# Nanobody substitutions against an archaeal PIN domain protein

The starting design was a nanobody (VHH) that sat against a largely helical face of an archaeal PIN domain-containing protein. All structures and binding outcomes here were computed, not measured.

Target sequence: MIEFVLDSYAIIEFLKGNKKFEKYFDEGKSVTTKLQMAEVYFNVLRDFGELMAEYDYDSLIGFEHPLSDETIKGAMRKRLELKQKGKDISYADAIGYQLSLDLKAKFITGDNEFRDLENVIFIK

Starting design: EVQLVESGGGLVQPGGSLRLSCAASGRTENIKVMGWYRQAPGKGRELVAGILTRTGYTGYADSVKGRFTISRDNAKNTLYLQMNSLRPEDTAVYYCAFTDSLFFSLPSDNFDYWGQGTLVTVSS

Numbering runs sequentially along each chain, not by an antibody scheme. In the binder's CDR3, F103 lay among target F14, L15, S59, L60 and F63, and F104 rested on target M52 and Y55. Binder L106 touched target L15, V44, F48 and M52, while the loop's backbone hydrogen-bonded to target L15, Y55, D56 and S59. In CDR2, L52 covered target L51, E54 and Y55, R54 formed a salt bridge with target D58, and Y57 hydrogen-bonded to target E50. Binder V33 and T99 also met target Y55.

Each design made substitutions in the best binder so far, called the incumbent.

Design 1. Once I51S and L52F were in the sequence, predicted affinity was lower, and the starting design remained the incumbent. Binder F52 kept the leucine's partners and also reached target D58. Binder K65 gained a salt bridge to target E50, but Y57 lost touch with target L51. The larger ring may have shifted CDR2, or serine at binder position 51, away from the interface, may have weakened the loop's support.

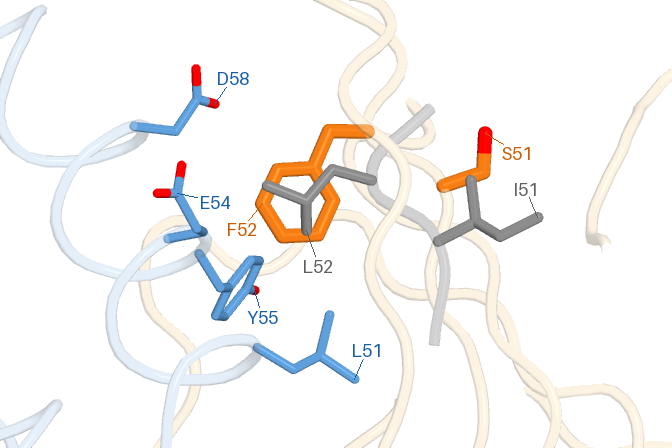
L52F and I51S beside target L51, E54, Y55 and D58, with old side chains gray, new ones orange and target residues blue. Each close-up shows one of several predicted models, with close polar atoms joined by dashes; the discussion ignores those that don't recur across predictions.

Design 2. The variant carrying L52Y, T99I and L102Y was predicted to associate far less readily and was dropped. The original residues had met target L51, E54, Y55, S59 and F63. The variant could not be placed reliably, so no new contacts explained the loss. Crowding around target Y55, where two side chains grew at once, was one possibility.

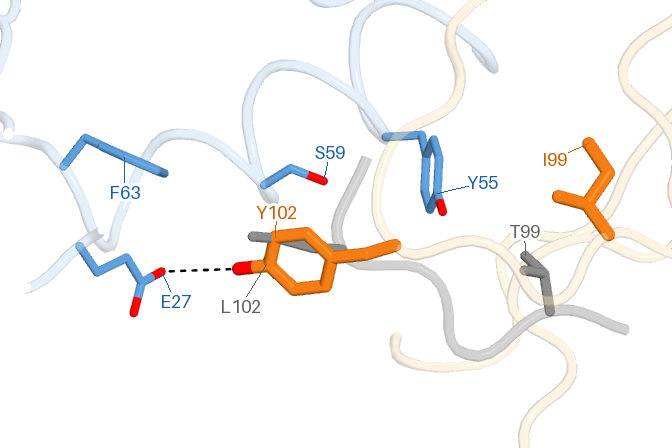
L102Y and T99I with target E27, Y55, S59 and F63.

Design 3. G50V with L52E brought a large decline in predicted affinity, and neither was kept. Binder G50 had only grazed target L51, while L52 had lain against target L51, E54 and Y55. No dependable bound structure emerged. A glutamate near target E54 and D58 could have been repelled, although the added bulk of valine might also have mattered.

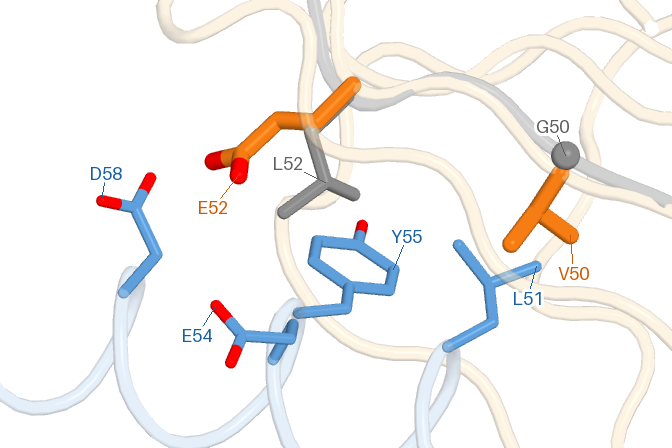
L52E and G50V laid onto the earlier design's pose, near target L51, E54, Y55 and D58.

Design 4. With R54K and Y57K, modelled association seemed to deteriorate, and the incumbent stayed. Binder K54 failed to keep the salt bridge to target D58. Binder K57 formed one with target E54 but gave up the tyrosine's contacts with target E50 and L51. Positive charge alone was apparently insufficient for this acidic helix, perhaps because lysine lacks both arginine's broad hydrogen-bonding tip and tyrosine's flat ring.

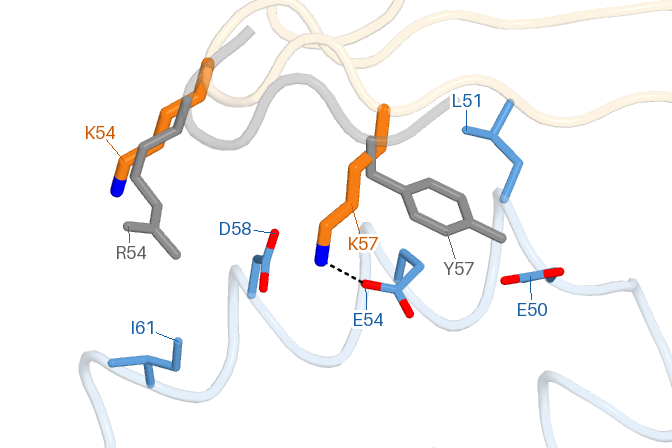
Y57K and R54K with target E50, L51, E54, D58 and I61.

Design 5. The sequence containing L52G and F104D was predicted to bind far more loosely and was discarded. Both original side chains had rested on target Y55, and the variant had no trustworthy placement. Glycine removed a hydrophobic side chain, while aspartate would have brought negative charge near target M52 and D56. Either could have accounted for the loss.

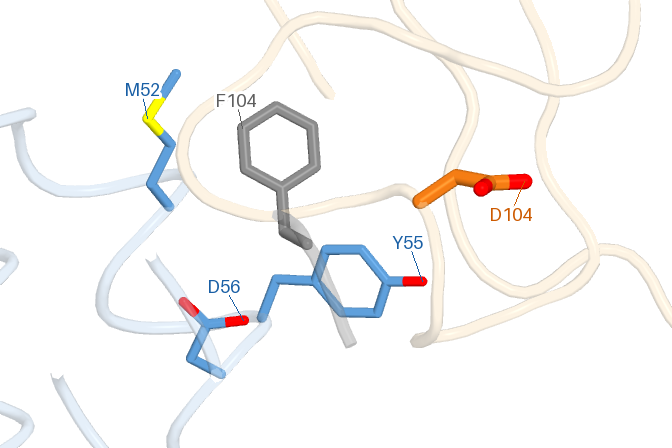
F104D laid onto the earlier design's pose, near target M52, Y55 and D56.

Design 6. Once Y57F and P107N were in place, predicted affinity was about unchanged, so the incumbent stood. Binder F57 lost the hydrogen bond to target E50 but still lay along target E50, L51 and E54. Binder N107, replacing a proline that had skimmed target F48, hydrogen-bonded to the backbone of target K16, as binder S105 now did to that of target L15. Either the tyrosine hydroxyl mattered little or these bonds offset its loss.

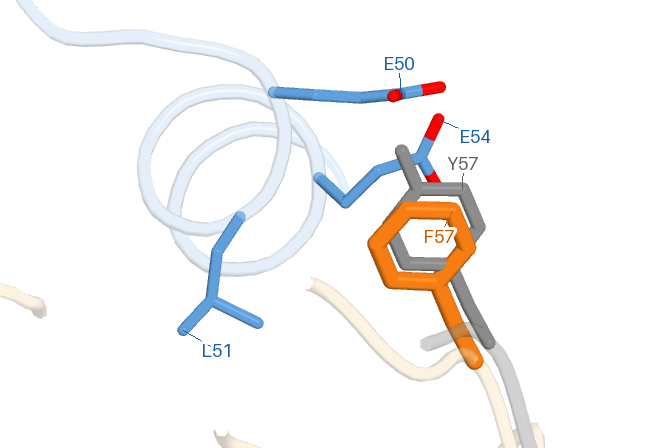
Y57F with target E50, L51 and E54.

Design 7. The F103I and L106D variant was expected to associate much less readily and was set aside. Both original residues had occupied hydrophobic patches around target L15, and the variant's position on the target was uncertain. Isoleucine may have filled the phenylalanine's site poorly, and burying aspartate near target V44 and F48 would probably have been costly.

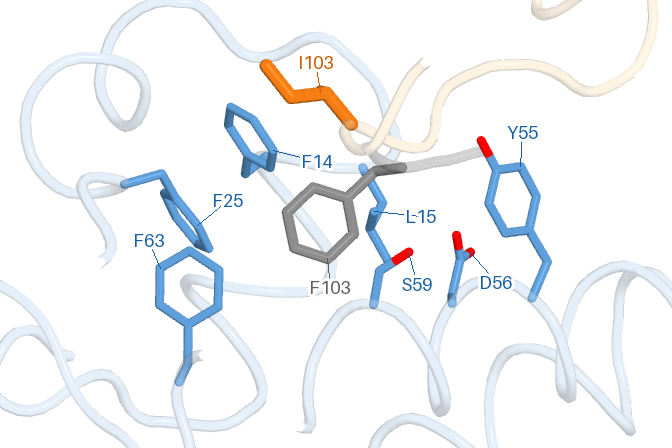
F103I laid onto the earlier design's pose, among target residues including F14, L15, F25 and F63.

Design 8. K32R, Y57F and L102K gave an improvement in predicted affinity, and this design became the incumbent. Binder R32 settled against target Y55, which lysine had hardly reached. Binder F57 kept its ring contacts without the hydrogen bond, and K102 kept the backbone bond to target S59 while leaving target F63. Arginine's flat, charged end suits an aromatic neighbour, but its contribution was not isolated.

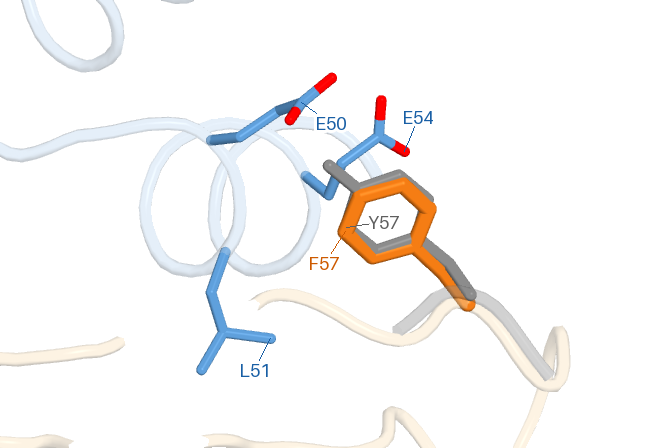
Y57F alongside target E50, L51 and E54.

Design 9. With V33L and D112N, computed association seemed to improve, and both were carried forward. Valine had touched target Y55, whereas the longer L33 also reached target L51. Binder position 112 made no lasting contact in either form. Fuller hydrophobic coverage was a plausible reason, though removing a negative charge might also have helped against an acidic surface.

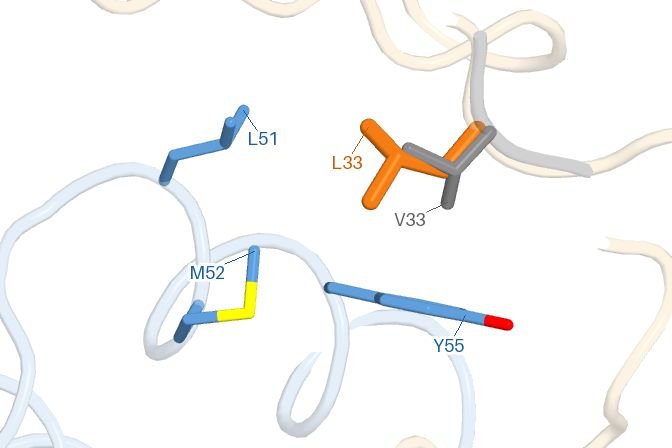
V33L with target L51, M52 and Y55.

Design 10. The sequence containing R32H, L52F and L106P bound far more loosely in the prediction and was rejected. In the incumbent, R32 had lain on target Y55, paired with target D58 and hydrogen-bonded to target S59; histidine merely brushed the tyrosine. Binder P106, lacking an amide hydrogen, lost the backbone bond to target L15. Binder F52 traded target E54 for D58, and binder T99 left target Y55. Any of these losses could have contributed.

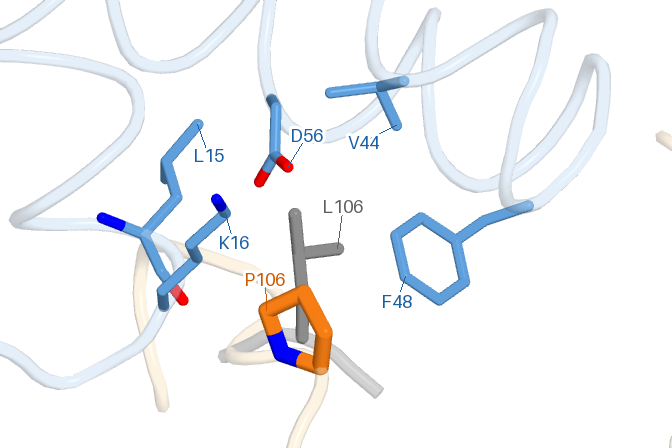
L106P with target L15, K16, V44, F48 and D56.

Design 11. Once S105T, L106Q and N110F were in the sequence, predicted affinity was higher, making this the incumbent. Binder F110 covered target M52 and Y55, where asparagine had made no stable contact, and binder F104 exchanged target Y55 for F48. Binder T105 closed onto target L15, and R32 gained a hydrogen bond to target Y55. Binder Q106 gave up some hydrophobic contact but lay against target K16 and F48, with backbone bonds to target L15 and G17. The broader CDR3 footprint probably helped.

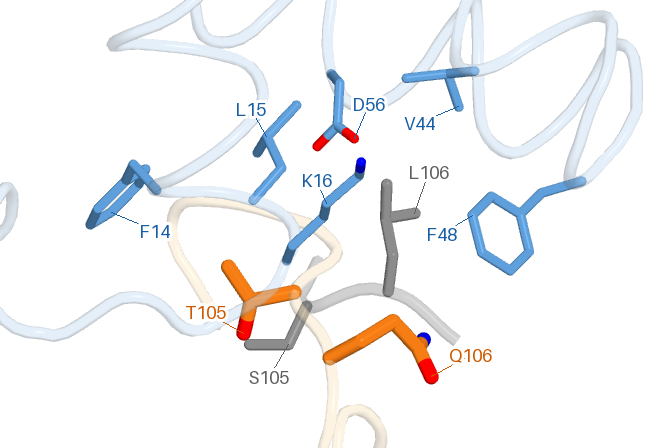
L106Q and S105T with target F14, L15, K16, V44, F48 and D56.

Design 12. The variant with N30S and P107D was predicted to associate more readily and took over as incumbent. Proline had made only glancing contact with target K16, whereas D107 met target G17 and formed a salt bridge with target K19. Binder Q106 lost its backbone bond to target G17. Because binder position 30 stayed off the interface, the new charge pair was the likelier explanation.

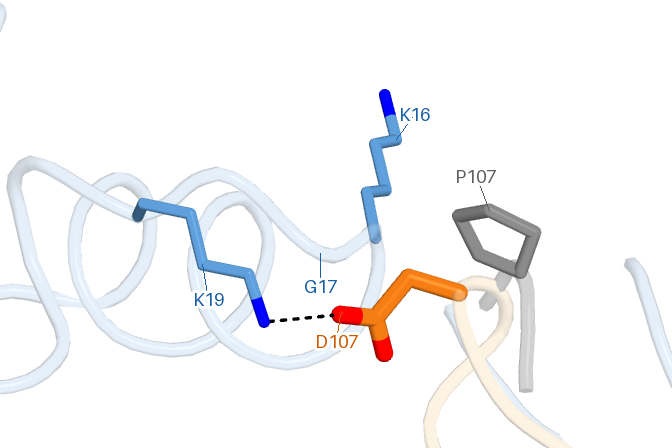
P107D with target K16, G17 and K19.

Design 13. L33Q with F104W produced a decline in predicted affinity, and neither was retained. Binder Q33 still touched target L51 and Y55, while W104 added target Y55 to the phenylalanine's partners. Binder L47 and K102 also gained contact with target L51 and E27, respectively. The contacts thus did not explain the decline, though a polar amide in a hydrophobic spot or an oversized ring might have.

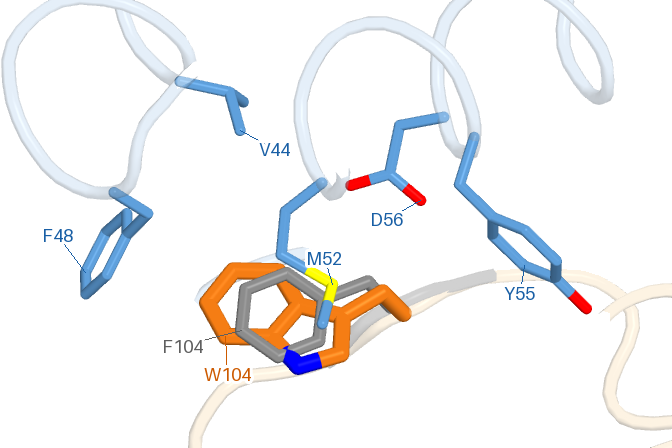
F104W with target V44, F48, M52, Y55 and D56.

Design 14. With L33M and F57Y, modelled association seemed to hold, and the incumbent stayed. Methionine reached target L51 and Y55 as leucine had, and tyrosine restored the hydrogen bond to target E50. Together with design 6, this suggested that the bond was worth little, as often happens when water competes for the same groups.

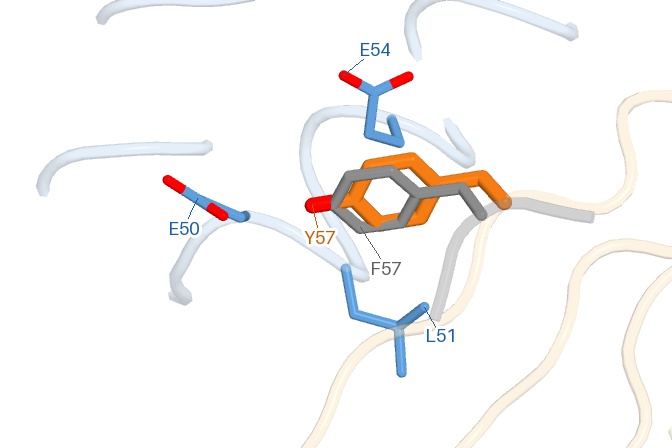
F57Y with target E50, L51 and E54.

Design 15. The sequence containing E29F, L52I and S101R was predicted to bind about as tightly and was not adopted. Binder I52 kept the leucine's partners, R101 kept the backbone bond to target Y55, and position 29 remained out of contact. Binder L33 and F111 gained target M52, while binder R32, T99 and F103 lost their links to target D58, Y55 and F25, respectively. These shifts may have balanced out.

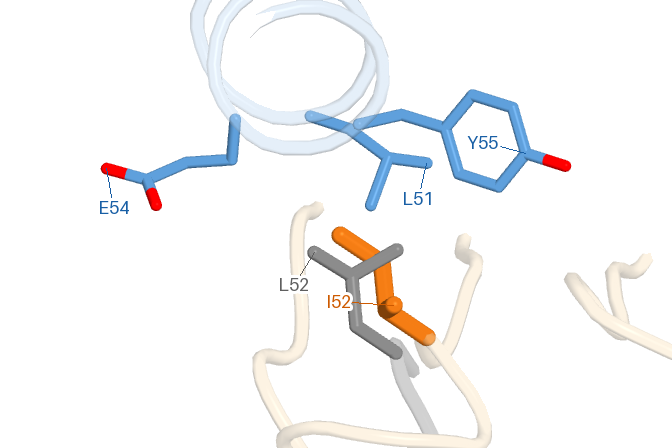
L52I with target L51, E54 and Y55.

Design 16. Once L52I and S108G were introduced, predicted affinity was essentially unchanged, and the incumbent remained. Isoleucine again met target L51, E54 and Y55, and binder position 108 had no persistent partner either way. The losses seen in design 15 recurred, while binder Q106 gained contact with target L15. Isoleucine appeared to be an adequate stand-in, probably because it matches leucine in size and hydrophobicity.

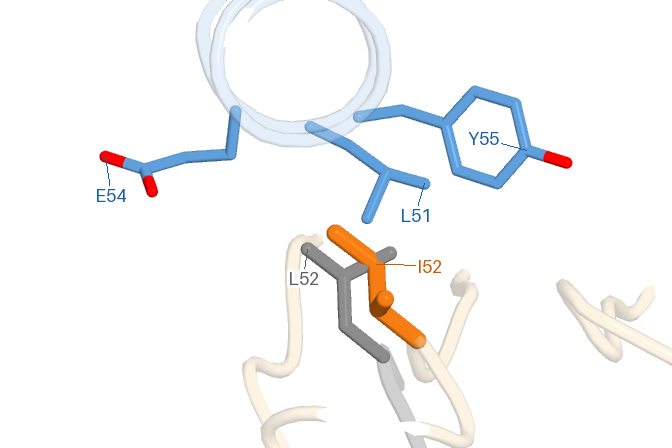
L52I alongside target L51, E54 and Y55.

The best overall was design 12, predicted to bind far better than the start. It carried N30S, K32R, V33L, Y57F, L102K, S105T, L106Q, P107D, N110F and D112N.

Final design: EVQLVESGGGLVQPGGSLRLSCAASGRTESIRLMGWYRQAPGKGRELVAGILTRTGFTGYADSVKGRFTISRDNAKNTLYLQMNSLRPEDTAVYYCAFTDSKFFTQDSDFFNYWGQGTLVTVSS

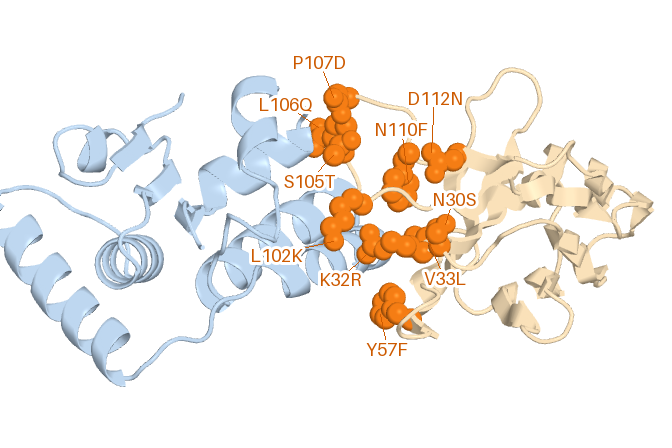
The whole final complex, with the target pale blue, the binder pale orange and side chains that differ from the start as orange spheres.

In the confidently modelled final complex, the interface centred on target Y55, surrounded by binder R32, L33, L52, T99 and F110. The predictions favored leucine or methionine at binder position 33, leucine or isoleucine at 52, and an aromatic ring at 57, with or without a hydroxyl. In CDR3 they favored phenylalanines: at 103 for the pocket lined by target F14, L15, F25, L60 and F63, and at 104 and 110 for the patch around target M52. Binder position 106 accepted leucine or glutamine, both preserving the backbone bond to target L15, on which binder T105 also rested. Binder positions 101 and 102 hydrogen-bonded through their backbones and tolerated long basic side chains.

Around this core, the predictions favored matched charges: binder R32 and R54 beside target D58, binder K102 beside target E27, and binder D107 beside target K19. Because substitutions always came in groups, each preference remained an inference. With that caution, the predictions favored avoiding aromatic, acidic or glycine residues at binder position 52, histidine at 32, glutamine at 33, lysines at 54 and 57, isoleucine at 103, aspartate or tryptophan at 104, and aspartate or proline at 106.